Biochemist: The target is a cold-shock protein from Actinomycetota, possibly just one domain of it, and the binder is a nanobody.

Target: MPQGTIKSFDHGTRSGSLVLDDMTEFAYDTATFQASALAELRIGQRVRFDLEGSGDDRRVTNLQLVSL

Starting nanobody: EVQLVESGGGLVQPGGSLRLSCAASGRTFSKYSMAWFRQAPGQEREFVAGINWDGGTTLYADSVRGRFTNSRDNSKNTLYLQMNSLRAEDTAVYYCAALEWERDSSSDSDKLKEYWGQGTLVTVSS

Backbone model:
Amino acid sequence: MPQGTIKSFDHGTRSGSLVLDDMTEFAYDTATFQASALAELRIGQRVRFDLEGSGDDRRVTNLQLVSL
Amino acid sequence: EVQLVESGGGLVQPGGSLRLSCAASGRTFSKYSMAWFRQAPGQEREFVAGINWDGGTTLYADSVRGRFTNSRDNSKNTLYLQMNSLRAEDTAVYYCAALEWERDSSSDSDKLKEYWGQGTLVTVSS
Repeated sequence: MPQGTIKSFDHGTRSGSLVLDDMTEFAYDTATFQASALAELRIGQRVRFDLEGSGDDRRVTNLQLVSL
Repeated sequence: EVQLVESGGGLVQPGGSLRLSCAASGRTFSKYSMAWFRQAPGQEREFVAGINWDGGTTLYADSVRGRFTNSRDNSKNTLYLQMNSLRAEDTAVYYCAALEWERDSSSDSDKLKEYWGQGTLVTVSS
């Protein structure tokens, strides 16, 4: 399960972006955030997630805070 | 564990330049990707720039791309942010941070101070 860091969170749309440790950036959409059951994300939080799809079409799913 | 101390902030006129440094202590600096964040009074923290562990890849927020340069010197355990063409909206406290892979085996990774610096104030005003 990849890990990353929250780069942005739009409180209006409840969507945003994260970066992996290699600086690859991925967006997460409102549906992904809502499925996480989190109240919000803070810039700089560490998260775990899955990437679905391949290549440039990969999407963030199963977003979770790193709790360990 | 990693300890981070920012420096280089100050008062500068619009269009000016500053170079921020982030000194890291600990043998693990080269294991971390690093980032700069900033927070202006009354605003949410904002991502500024990131750099991977060997310095080969950098990422910038759109608001600073072309003006700021993020770099690192692993032999000196130091992260740098060169800020050019400064604007009033760049006024903020700037923080460096280690982007941890997961909790360090040293067990103290939950403390915010060990992964974030105390900040250095940059004020851009005429």

Where is the site?

Structural biologist: It spans target strand residues including T5, K7, V19, M23, G44 and R46, and loop residues including D21, D22, I43 and V66. Numbering is sequential along each chain, without an antibody scheme. All structures and outcomes here are model predictions, so experiments might disagree.

Biochemist: What does the first trial, N52I+R103I on the nanobody, do?

Structural biologist: N52, in CDR2, rests against target D22; R103, in CDR3, has no lasting contact. The variant is far less likely to bind, by the model, and has no reliable pose. Isoleucine may suit the acidic loop poorly, but either edit could be responsible.

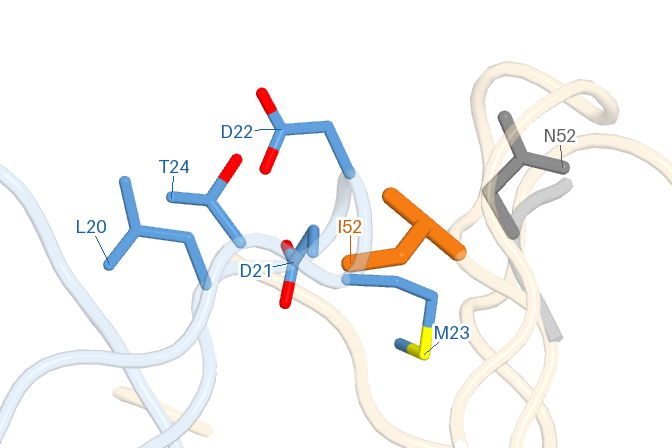
N52I beside target D21, D22 and M23, with the old side chain gray, the new one orange and target residues blue. Throughout, dashed lines are the polar contacts of just the one model drawn; a bond that most other predictions lack is treated as absent in the text.

Biochemist: And T57R+W101L?

Structural biologist: T57, in CDR2, lies against target M23, while W101, in CDR3, grazes target Q3, D21 and R46. Predicted affinity holds steady, so we keep the starting design. The arginine retains M23 and hydrogen-bonds to target T24, and the leucine only brushes D21. An extra hydrogen bond evidently guarantees no gain.

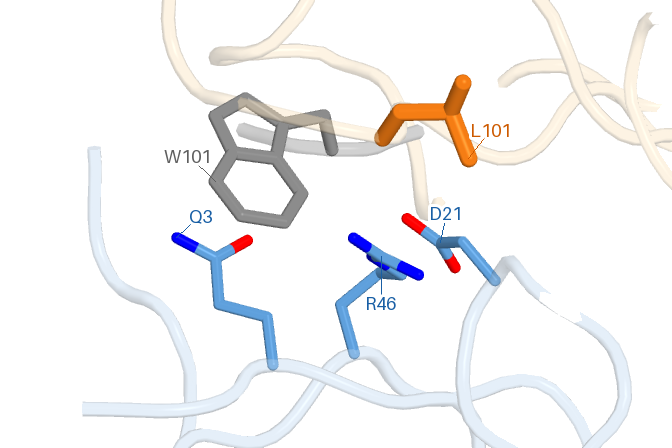
W101L with target Q3, D21 and R46.

Biochemist: What about L99Y?

Structural biologist: This CDR3 leucine sits against target T5. Predicted affinity rises sharply, making this the best design so far. Tyrosine keeps T5, packs against target R46 and hydrogen-bonds to the backbone of target G44, probably because it offers both a broad ring and a far-reaching polar tip. The pose shifts too: binder E114 gains a hydrogen bond to the R46 backbone, and binder S33 switches its bond from the backbone of target D21 to its side chain.

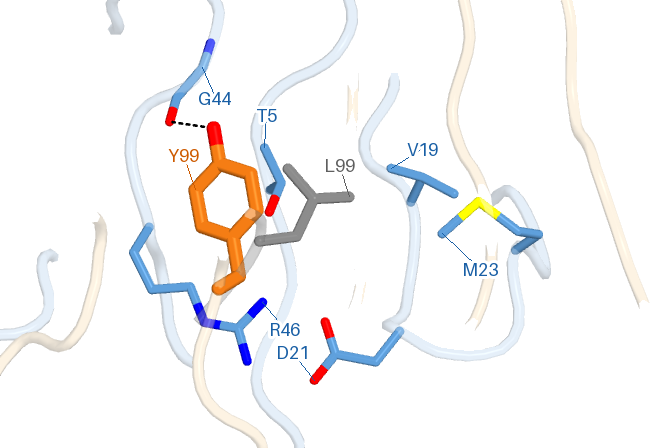
L99Y with target T5, G44 and R46.

Biochemist: How does T57S+Y99H compare with that?

Structural biologist: T57 touches target M23, and Y99 engages target T5, R46 and G44. By the model, the pair is less likely to bind. Serine keeps M23 and histidine keeps T5 and R46, but the G44 bond disappears. I suspect the shorter histidine cannot reach, though two residues change at once.

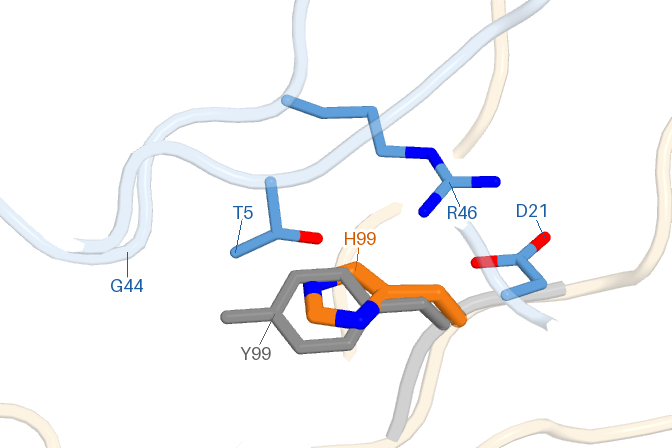
Y99H with target T5, G44 and R46.

Biochemist: What happens with T57P+L112F?

Structural biologist: T57 rests on target M23, and L112, in CDR3, skims target R46 and V66. Predicted affinity falls steeply, and no dependable pose emerges. Proline could distort the CDR2 backbone, or phenylalanine could crowd the interface; this trial cannot separate them.

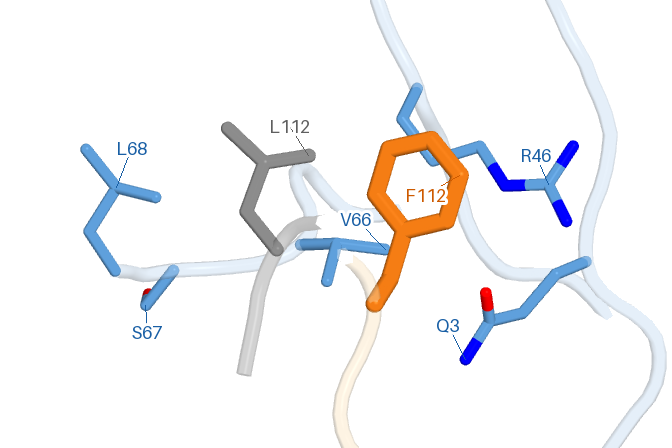
L112F with target R46, V66 and L68.

Biochemist: And Y99R+E102F?

Structural biologist: Y99 has its contacts with target T5, R46 and G44, while E102, in CDR3, has no consistent partner. This variant is much less likely to bind, by the model, which cannot place it with confidence. Arginine would bring positive charge beside R46, a plausible penalty, but E102F may contribute too.

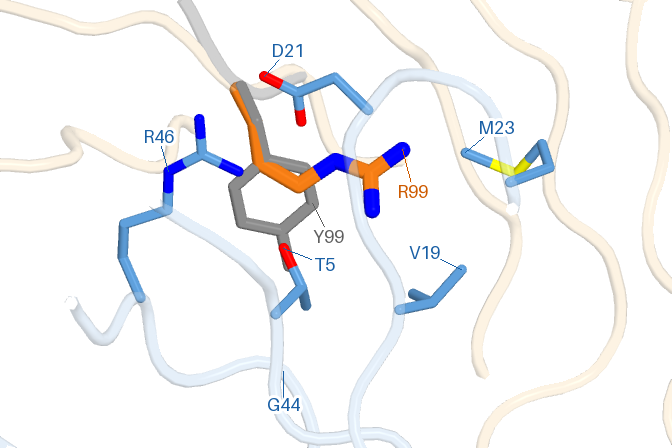
Y99R with target T5, G44 and R46.

Biochemist: What does Y99L+E100R give?

Structural biologist: It replaces that same tyrosine, along with E100, whose backbone hydrogen-bonds to target R46. There is a large fall in predicted affinity. Leucine touches only target T5, arginine merely grazes target D21 and R46, and binder S33 returns to the D21 backbone. Undoing L99Y could explain much of the loss, so the cost of E100R is unclear.

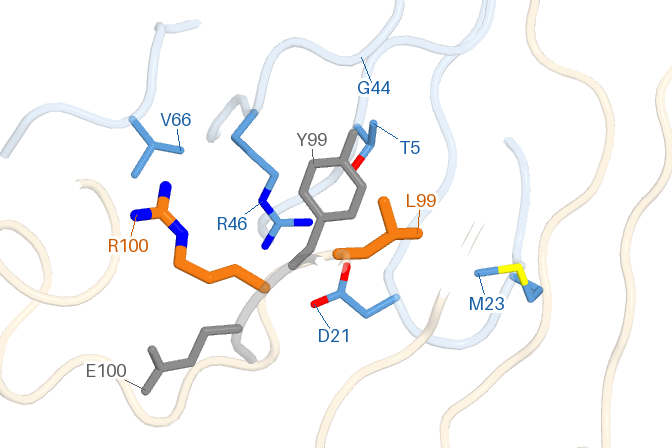
Y99L+E100R with target T5, D21, G44 and R46.

Biochemist: What about T57S alone?

Structural biologist: Threonine contacts target M23. Predicted affinity is essentially unchanged, and the L99Y design remains the best so far. Serine makes the same contact, so the methyl group seems dispensable. That points to histidine as the problem in T57S+Y99H.

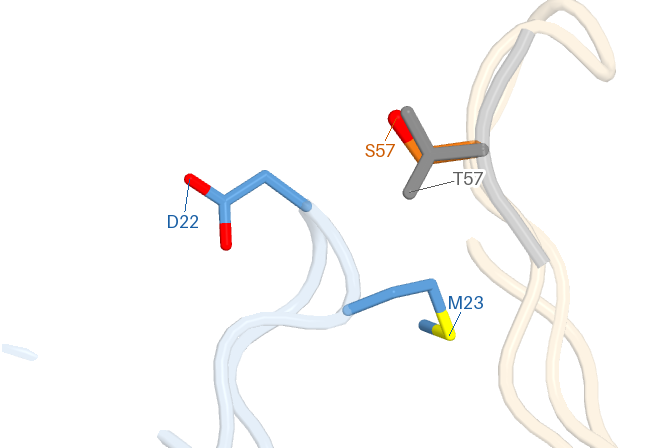
T57S with target D22 and M23.

Biochemist: And D110S?

Structural biologist: D110, in CDR3, forms a salt bridge with target R48. By the model, binding is about as likely as before, and the edit is not kept. Serine hardly reaches R48, so the bridge appears to add little, perhaps because water solvates those charges equally well.

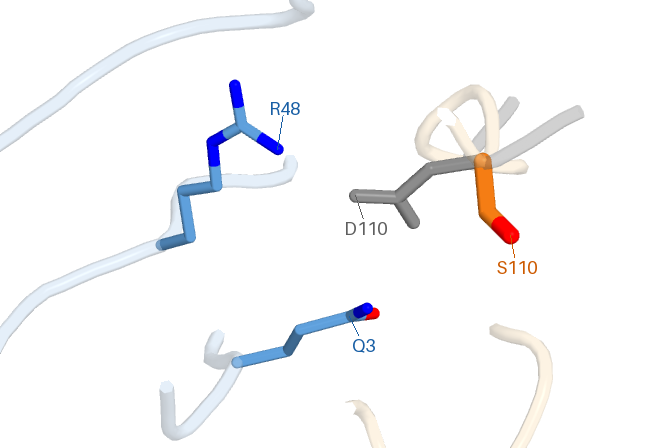
D110S with target Q3 and R48.

Biochemist: How does T58P fare?

Structural biologist: T58, in CDR2, only brushes target M23. Predicted affinity falls a long way, with no trustworthy pose. So faint a contact cannot explain that. Proline restricts the backbone and removes its amide hydrogen, which may disturb the stretch carrying binder T57 and L59.

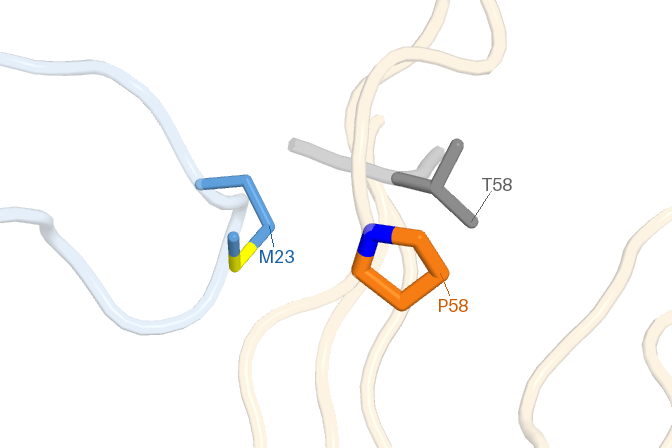
T58P with target M23.

Biochemist: What does L59D do?

Structural biologist: This CDR2 leucine nestles against target K7, V19 and M23. The edit makes binding far less likely, by the model. The nanobody adopts a different pose, with aspartate touching target L38 and hydrogen-bonding to the backbone of target A39. The original patch probably needs a hydrophobic partner, despite the charge on K7.

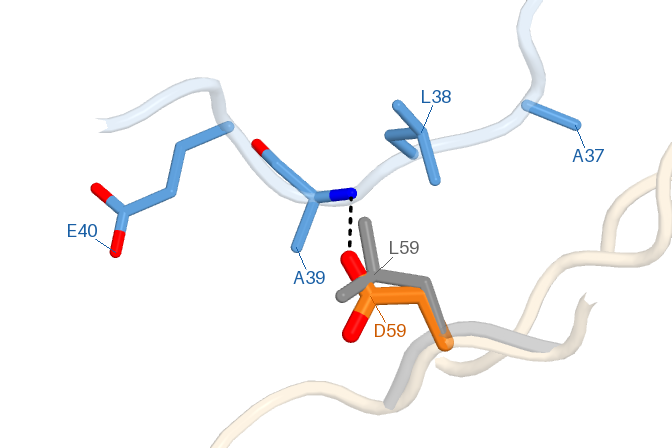
L59D with target A37, L38, A39 and E40.

Biochemist: And N52D+L112F?

Structural biologist: N52 lies against target D22, and L112 lightly touches target R46 and V66. Predicted affinity falls heavily, and the pose is uncertain. Aspartate could repel D22. However, both variants containing L112F fare badly, so the phenylalanine is also suspect, though it is never tested alone.

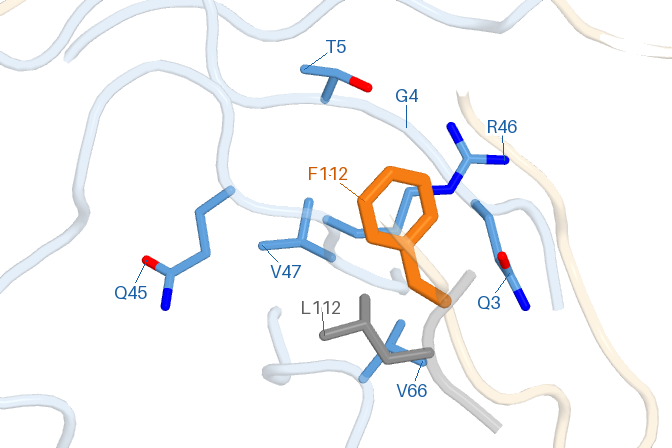
L112F with target Q45, R46 and V66.

Biochemist: What about L59K?

Structural biologist: Again the leucine covers target K7, V19 and M23. With lysine, the nanobody is much less likely to bind, by the model, and finds no convincing pose. Both charges do badly here, supporting the idea that this patch favors a nonpolar side chain.

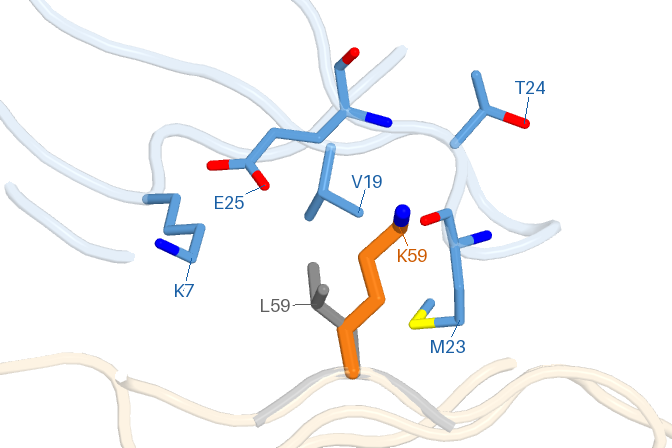
L59K with target K7, V19 and M23.

Biochemist: How does T57S+K113A turn out?

Structural biologist: T57 touches target M23, and K113, in CDR3, has no stable contact. Predicted affinity rises, and both edits join L99Y in the best design so far. Serine keeps M23, while alanine tucks against target R46 and V66. Since T57S alone is neutral, K113A probably supplies the gain, perhaps by removing bulk and positive charge near R46.

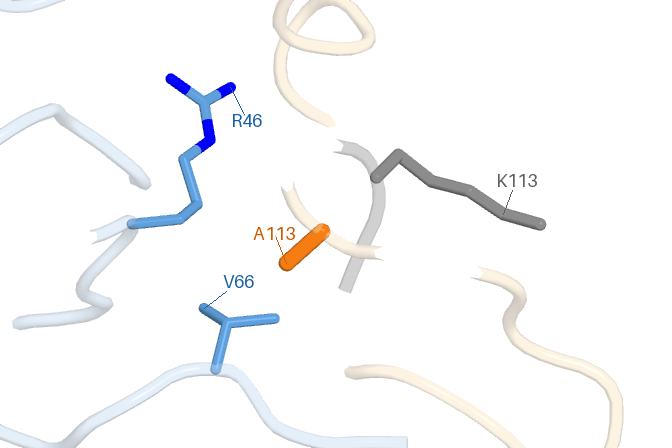
K113A with target R46 and V66.

Biochemist: What does E102F do by itself?

Structural biologist: In this design, E102 grazes target Q3. Binding becomes far less likely, by the model. The pose changes, and phenylalanine finds no lasting partner. The contacts leave the cause unclear, but this edit may also have hurt Y99R+E102F.

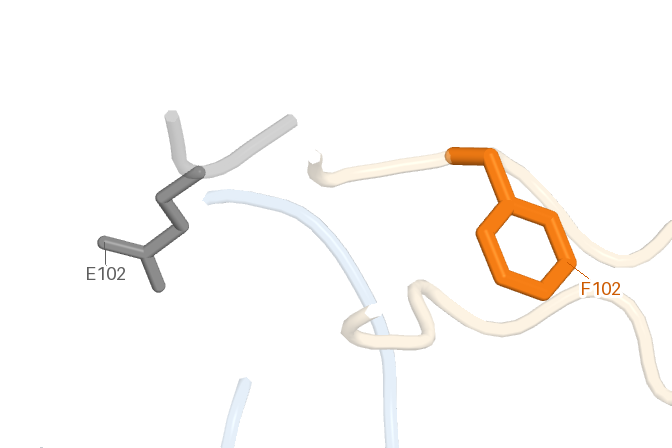
E102F, with no target residue near enough to be drawn.

Biochemist: And E102L+A113L?

Structural biologist: E102 skims target Q3, while A113 sits against target R46 and V66. Predicted affinity falls. L102 packs against target R48 and V66 and makes a backbone hydrogen bond to Q3, while L113 keeps V66 but loses R46. Leucine may be too large at 113, or losing the glutamate may outweigh the new contacts.

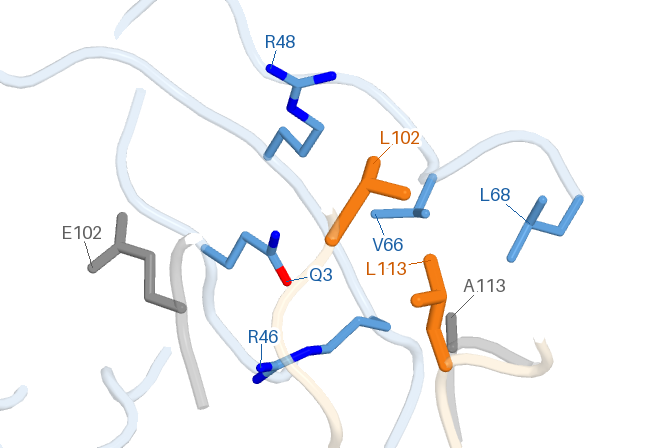
E102L+A113L with target Q3, R46, R48 and V66.

Biochemist: What happens with W101H?

Structural biologist: The tryptophan makes only glancing contact with target D21 and R46. The variant is more likely to bind, by the model, and becomes the best design so far. Histidine packs against D21 and hydrogen-bonds to it, and binder W53 now meets D21 as well. A compact hydrogen-bond donor seems to suit this aspartate better than bulky tryptophan or nonpolar leucine.

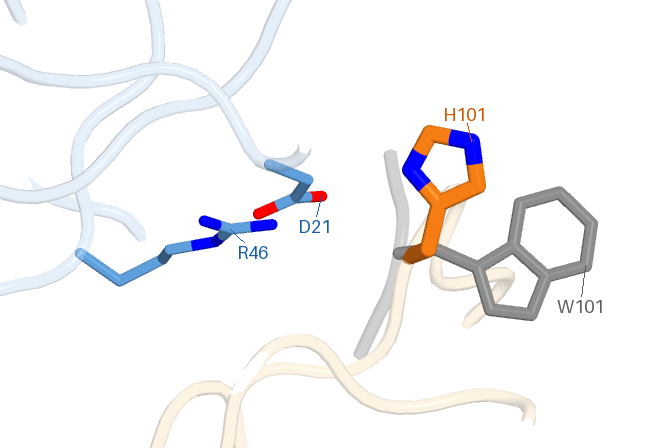
W101H with target D21 and R46.

Biochemist: And N52K?

Structural biologist: N52 rests against target D22. Predicted affinity barely moves, so asparagine stays. Lysine touches D22 without forming a salt bridge, which may be why the opposite charge brings no benefit.

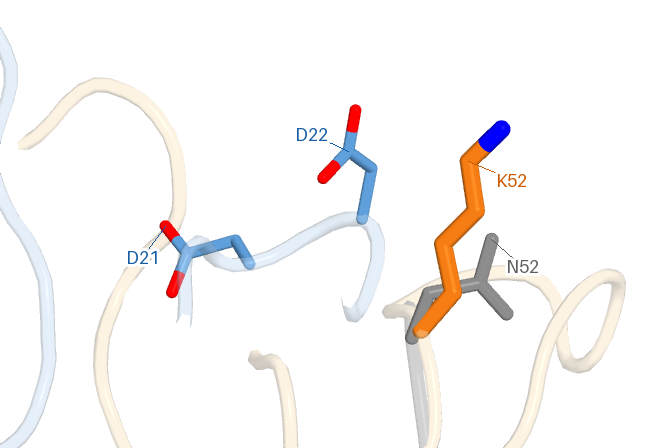
N52K with target D21 and D22.

Biochemist: Which design is best overall?

Structural biologist: The one carrying T57S+L99Y+W101H+K113A. Its interface is confidently modelled, and its predicted affinity is far above that of the start.

Final nanobody: EVQLVESGGGLVQPGGSLRLSCAASGRTFSKYSMAWFRQAPGQEREFVAGINWDGGSTLYADSVRGRFTNSRDNSKNTLYLQMNSLRAEDTAVYYCAAYEHERDSSSDSDKLAEYWGQGTLVTVSS

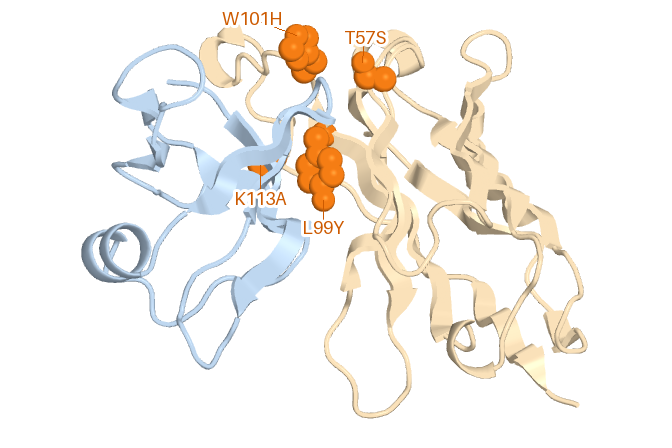
The final complex, with the target pale blue, the binder pale orange and side chains that differ from the start as orange spheres.

Biochemist: So what does this target want from a binder?

Structural biologist: The predictions favor tyrosine at binder position 99, spanning target T5 and R46 and reaching the G44 backbone. They favor hydrophobic leucine at 59 over target K7, V19 and M23, histidine at 101 for target D21, and small alanine at 113 against target R46 and V66. Binder framework residues F37, R45 and W116 meet target I43 and G44, though no trial varies them.

Binder positions 57 and 110 accept serine, and 52 accepts lysine. The predictions argue against either charge at 59, proline at 58, phenylalanine at 102 and giving up the tyrosine at 99. Phenylalanine at 112 and leucine at 113 also warrant caution, although that evidence comes only from paired edits.